# A helical minibinder against an Agarivorans DUF306 protein

The starting design is a 75-residue minibinder that lays its first and third helices against a largely helical surface of its target, a DUF306 domain-containing protein from Agarivorans. All structures and binding effects described here are computed, not measured.

Target sequence: MNRYQLAIIGLLISTSAFAKIENLAEHWQVASNNNAAVLSQDQGYIAEFSFADGGVIISSTINGSCTSTQQQHHVAGKLVTFELKQHNKHCSLIPKKIKDKAIVNSSFNRLKTVSFNNASFTTKGFHDALIQAEKIRFTGKIVKQS

Starting design: MTYEETVRYFVRKLKEVEEIAKEDIEAARRKFDEAAAEFKAAVKAHREAGASESAMIFAQHLGYLLQGLRAELFG

This is the structural model for those sequences.
């Protein structure tokens, strides 16, 4: 196992107590922070439904500091403005305006794959993972991470 | 209606709108407007019943789905 693969696996393990590493790019799953999540096919990005942000956000799997307050990227071929927020060692991209949130969230709801620049995410299992995440919170056993 | 039932219901209704749109865009628009009205009523009912913060966040997410589908199908 090369260092690159070990770094990716180690990162996912250290950030989630119950995250399943298997099939992380093949379908959406509920991570240990109770967010539905999926890896991009190139494993460079994580898409997750953030309860704190009320929608899908995108993060790099590689450690790094936010270099700006906002960025523009293409999602499903449409230009989206993101706010950048530092989460510990990672910089997260949060769709900034209501129209940006609508583009991102409707894409993950409607399309079979969602492009993010040159990367892609499957939407397989997206609705089931969201429903499962809400069921976990409904039981009252898991505190929502915001 | 529970959050799960609400999500399943509206996802199904919007899939129906997409299927209708393949054959009759004006029928799809009418069906979409009906679904949007039902969604607004469901959100109001949940809020009045004291829905949890998590449930209201998911209602907001469904609202983004409706906005995006409207723009995609009807401009």

Binder helix 1 runs along target H127, I131, E134 and K135, and its E18 forms a salt bridge with target R110. Binder helix 3 sets I57 and H61 against an aromatic patch that includes target F49 and F51. It continues past target K101, N105 and N109 to a pair of basic target residues, K78 and R110.

## The outer ends of the binding helices

E4Y changes a helix 1 glutamate that rests on target I131 and forms a salt bridge with target K135. Taken alone, the mutation is predicted to make binding less tight than in the starting design. The variant cannot be placed reliably on the target, so the tyrosine's contacts are unknown. Losing the charge that pairs with K135 may contribute.

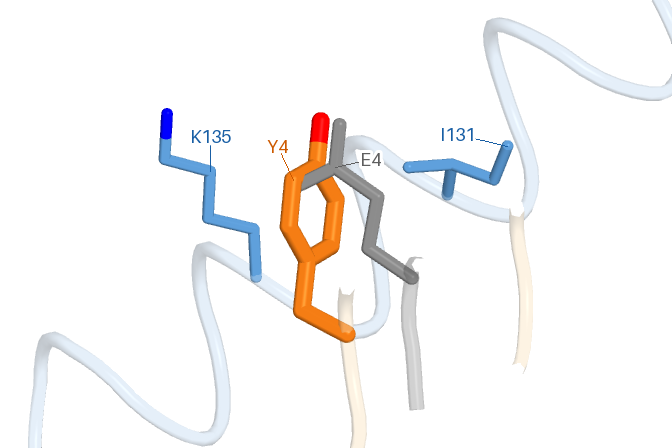
Binder mutation E4Y beside target I131 and K135, with the old side chain in gray, the new one in orange and target residues in blue. Throughout, dashed lines are the polar contacts of just the one model drawn; only those that persist from model to model count as bonds in the text.

L69P replaces a leucine late in helix 3 that lies against target R110. Its computed effect on binding is unfavorable, and no dependable bound arrangement emerges. Proline lacks the backbone amide hydrogen that a helix uses, so it probably distorts this stretch as well as removing the leucine's packing.

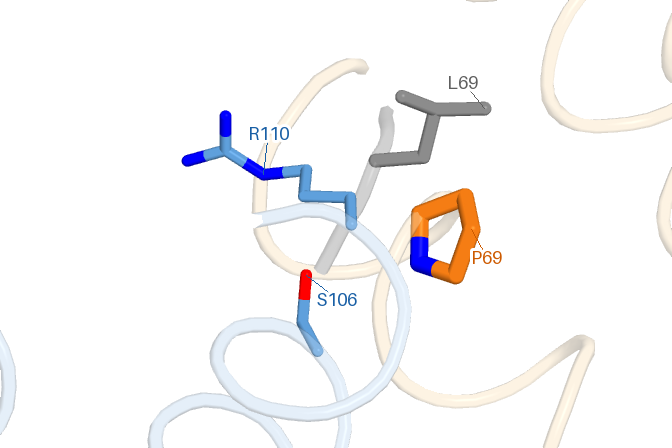
Binder mutation L69P, shown with target S106 and R110.

Y3I and Q67E come together in one design. Binder Y3, at the start of helix 1, leans on target E134, while Q67 in helix 3 only grazes target I98 and A102. Predicted affinity decreases relative to the starting design, and the new contacts are uncertain. A charge beside two nonpolar target residues could be costly, but the effects of the two mutations cannot be separated here.

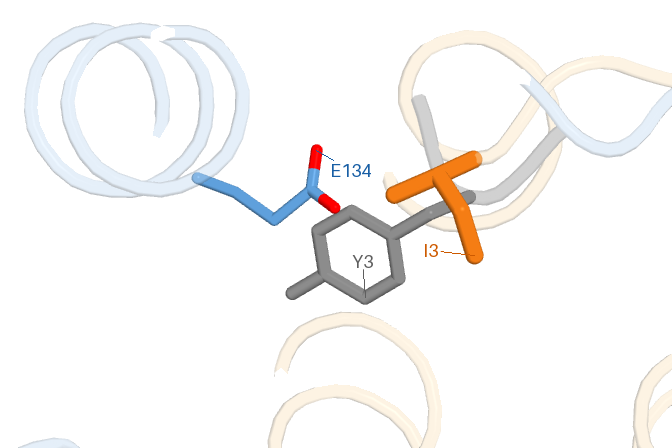
Binder mutation Y3I, shown with target E134.

## The aromatic patch and its neighbors

Another design pairs Y3I with I57T, changing both the tyrosine on target E134 and a helix 3 isoleucine that sits against target F49 and F51. The modelled result is a loss of binding relative to the starting design. The binder's position is left unresolved, and this pair does not reveal which mutation is responsible.

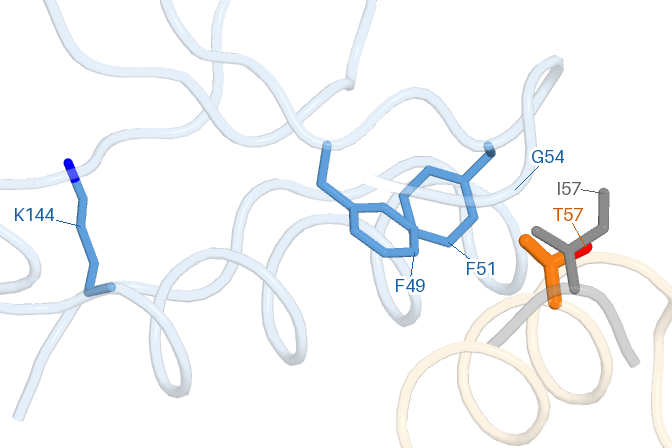
Binder mutation I57T among target F49, F51, G54 and K144.

I57T by itself alters the residue on target F49 and F51 while keeping binder Y3. For this binder, the mutation is predicted to hinder binding. There is no trustworthy picture of the threonine's contacts, but a smaller, more polar side chain would likely cover two phenylalanine rings poorly. This mutation could be enough to explain the loss in the preceding pair.

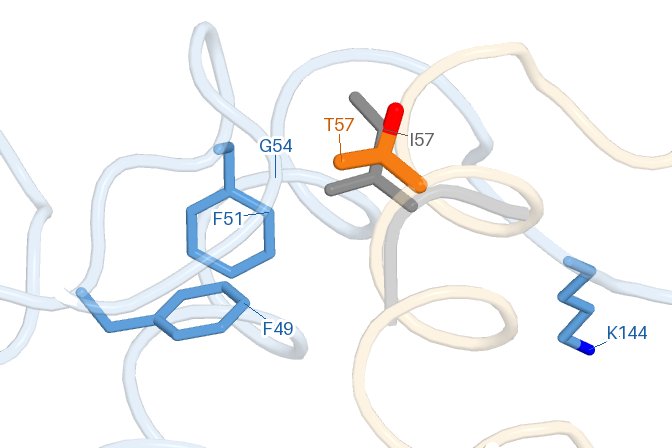
Binder mutation I57T, with target F49, F51, G54 and K144 drawn.

E18Q with Y64S alters both binding helices. Binder E18 pairs with target R110, and Y64 lies along target K101 and N105. With these mutations, computed binding comes out far weaker than for the starting design, and the complex has no well-defined geometry. The design gives up both a charge and a broad aromatic surface, and either or both may account for the drop.

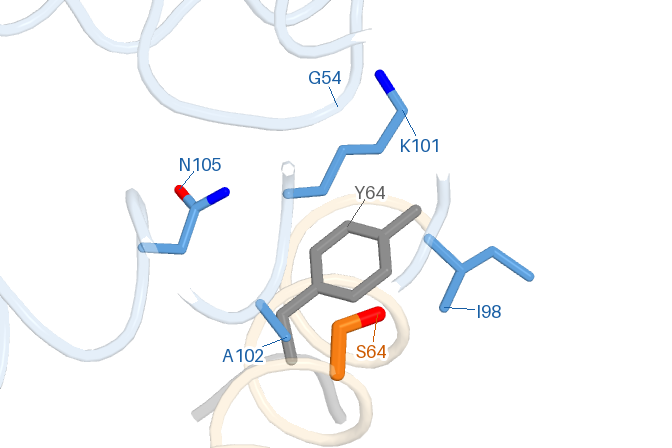
Binder mutation Y64S, laid onto the earlier design's pose, with target G54, I98, K101, A102 and N105.

## Around target E134

E4W and F58R are combined in one design. Binder E4 contacts target I131 and K135, whereas F58 in helix 3 has no consistent target partner. Taken together, the mutations are predicted to leave binding about as tight as in the starting design. W4 spreads over target I131, E134 and K135, and R58 hydrogen-bonds to target H127 and rests on L130. The binder also shifts, and its V7 comes away from target I131. The new contacts may offset the lost ones, so the salt bridge at position 4 appears dispensable in this combination. Neither mutation is carried forward.

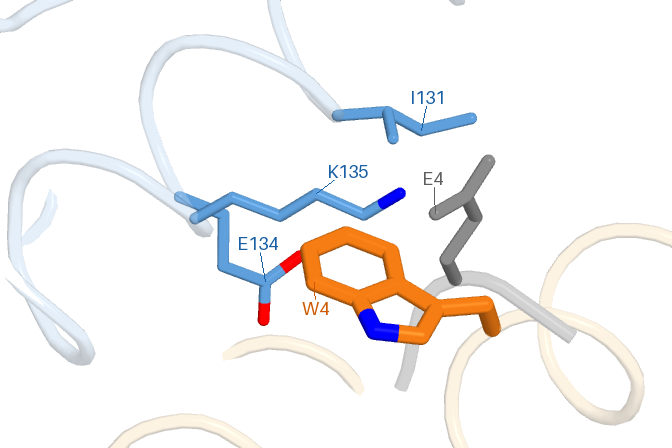
Binder mutation E4W beside target I131, E134 and K135.

S54E replaces a serine near the start of helix 3 that makes only glancing contact with target E134. The predicted effect on binding is unfavorable. The new side chain cannot be located with confidence, but repulsion between it and the target glutamate is a plausible cause.

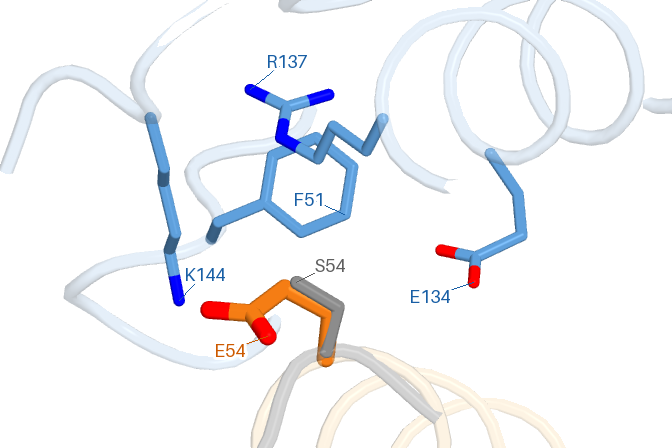
Binder mutation S54E, laid onto the earlier design's pose, with target F51, E134, R137 and K144.

S54N exchanges the same serine, at the edge of target E134, for a neutral amide. Modelled affinity roughly matches that of the starting design. N54 hydrogen-bonds to target E134 and touches F138, which suggests that an uncharged polar group fits here. A hydrogen bond may do little more than replace one made with water, and the serine is retained.

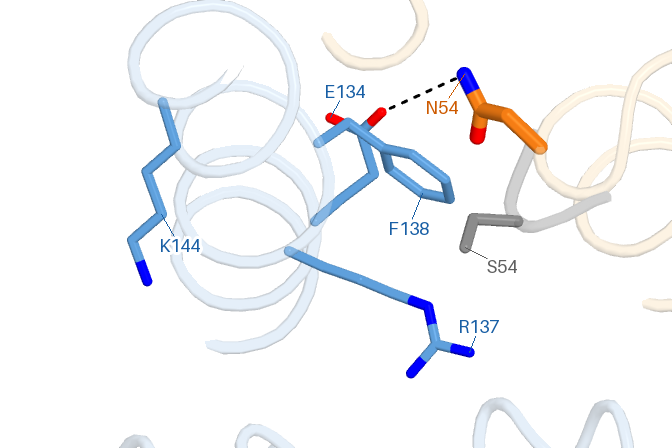
Binder mutation S54N among target E134, R137, F138 and K144.

E18Q with S54R removes the binder charge that pairs with target R110 and changes the serine that brushes target E134. The computed result is near parity with the starting design. R54 forms a salt bridge with target E134 and lies against F138, and binder E53 gains a salt bridge with target R137. At the other end of the interface, Q18 hardly reaches target R110, binder L69 loses contact with that arginine, and binder E72 loses its bridge to target K78.

Gains at one end seem to balance losses at the other, and neither mutation is kept. The tolerance of E18Q here hints that Y64S matters in the earlier large drop, although neither is tested alone.

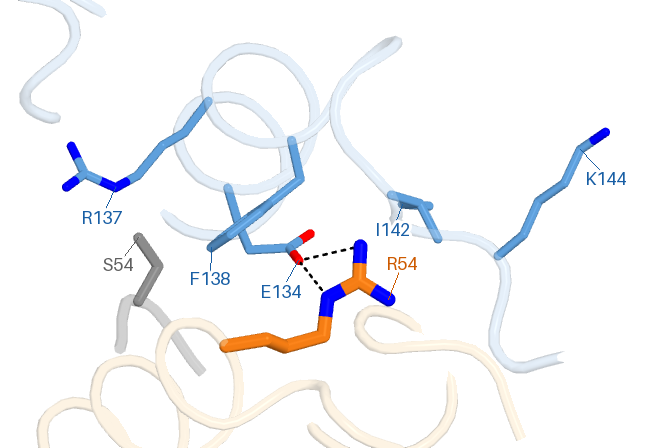
Binder mutation S54R among target E134, R137, F138, I142 and K144.

## Along helix 3

H61W and Y64E change the middle of helix 3. Binder H61 nestles among target F49, N105, F126 and L130, and Y64 covers target K101 and N105. The pair is expected to hinder binding relative to the starting design, and it yields no clear binding mode. Tryptophan may be too large for the histidine's space, or glutamate may be a poor substitute for the tyrosine ring.

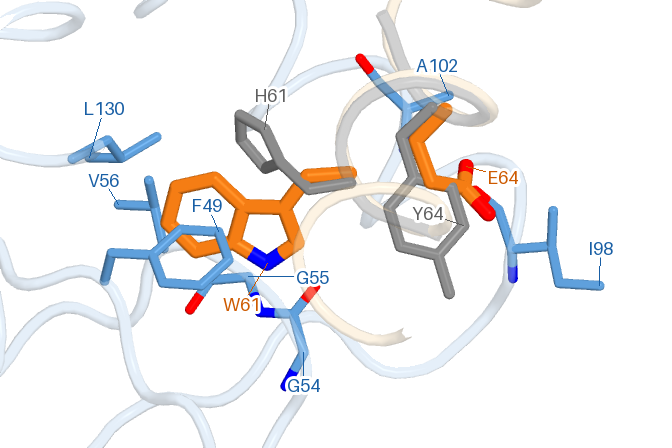
Binder mutations H61W and Y64E, laid onto the earlier design's pose, with target F49, G54, G55, V56, I98, A102 and L130.

E72W replaces the glutamate near the end of helix 3 that forms a salt bridge with target K78 and leans on R110. With this mutation, predicted binding comes out far weaker than for the starting design. Where the tryptophan would sit is unclear. The likely problem is that a bulky, neutral ring cannot complement two positive charges as a carboxylate does.

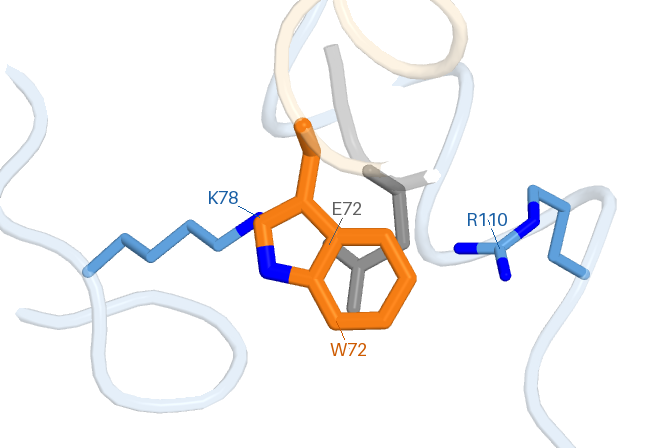
Binder mutation E72W, laid onto the earlier design's pose, with target K78 and R110.

F58L puts a smaller hydrophobic residue in place of the helix 3 phenylalanine, which has no persistent contact with the target. Taken alone, it is predicted to make the binder hold far more tightly than the starting design does. L58 has no persistent target contact in this design either, so the contacts do not explain the gain. One possibility is that leucine lets the helix settle more easily against the target or the rest of the binder. This becomes the best design so far, and F58L is carried forward.

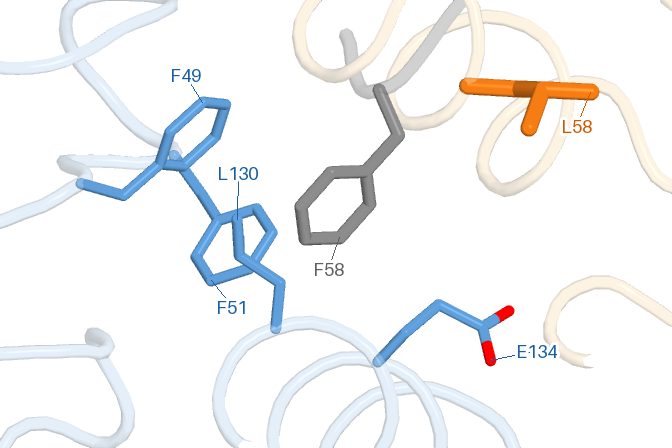
Binder mutation F58L, shown with target F49, F51, L130 and E134.

Q67L and E72D are added to the F58L design, in which binder Q67 skims target I98 and A102 and E72 pairs with target K78. Their computed effect on binding is favorable. D72 forms salt bridges with both target K78 and R110, while L67 still only skims I98 and A102. The shorter acid may fit better between the basic residues, and leucine may suit its nonpolar neighbors, but neither mutation can be credited separately. Both join the best design so far.

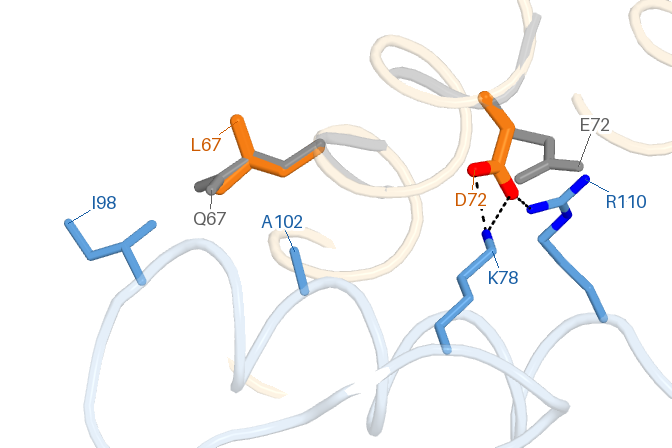
Binder mutations E72D and Q67L, shown with target K78, I98, A102 and R110.

## Along helix 1

Y3I is made on the design carrying F58L, Q67L and E72D, where binder Y3 rests on target I131 and E134. Predicted affinity increases relative to the best design so far, and the mutation is kept. I3 itself scarcely meets target E134, but contacts change elsewhere. Binder R8 settles on target I131, and binder S52 hydrogen-bonds to target E134 and touches F138. Meanwhile, binder V7 leaves target H127 and I131, and binder I57 leaves target E134.

Removing the ring may let the surrounding interface rearrange. The earlier losses in designs containing Y3I could therefore reflect its partners, Q67E and I57T, or the different background.

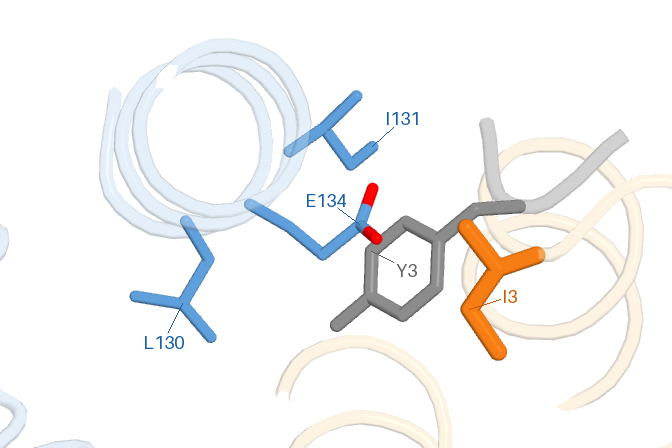
Binder mutation Y3I, shown with target L130, I131 and E134.

K13E reverses the charge of a helix 1 lysine that makes no regular contact with the target. The modelled result is a large loss of binding relative to the best design so far, and the lysine stays. No reliable complex emerges, and direct contacts offer no explanation. The reversal might disturb the charge balance that supports the binder's own fold.

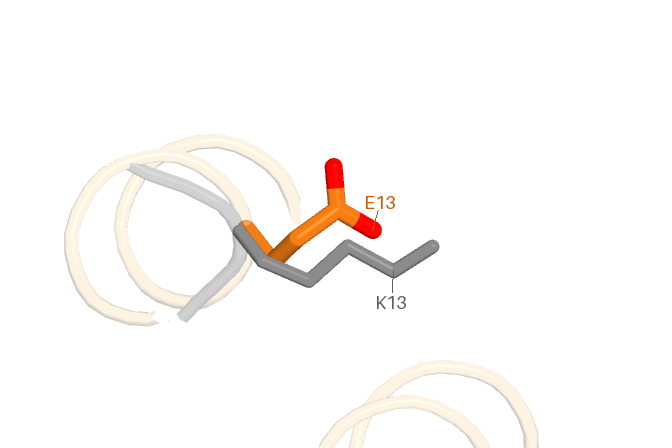
Binder mutation K13E, laid onto the earlier design's pose, with no target residue close enough to be drawn.

## The whole interface

The best design overall carries Y3I, F58L, Q67L and E72D. It is predicted to bind far better than the starting design, and its interface is modelled with confidence.

Final design: MTIEETVRYFVRKLKEVEEIAKEDIEAARRKFDEAAAEFKAAVKAHREAGASESAMILAQHLGYLLLGLRADLFG

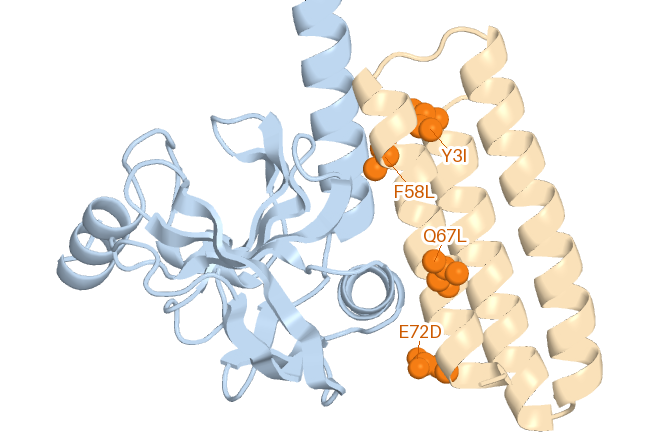
The whole final complex, with the target in pale blue, the binder in pale orange and the side chains that differ from the start as orange spheres.

The predictions favor a largely hydrophobic face on binder helix 3. I57 covers target F49 and F51, and L58, the source of the largest gain, lies against target L130 and E134 in the final complex. H61 touches target F49 and hydrogen-bonds to N109, the ring of Y64 spans target K101, A102 and N105, and L65 and L69 both rest on target R110.

Around that face, they favor complementary charges and polar groups. Binder D72 pairs with target K78 and R110, binder E18 with target R110, binder E4 with target K135, and binder R8 with target D128. Binder S52 and S54 both hydrogen-bond to target E134. At the margins, isoleucine is preferred to tyrosine at binder position 3 in the final background, and leucine at 67 does well alongside D72.

On the binder, the predictions argue against threonine at 57, proline at 69, tyrosine at 4, tryptophan in place of the acid at 72, and glutamate at 54 or 13. Replacing Y64 also looks risky, although that evidence comes only from paired mutations. Extra contacts near target E134 do not by themselves ensure tighter predicted binding. What the predictions favor is a well-fitted nonpolar face on helix 3, with acidic side chains facing the target's basic residues at either end of the interface.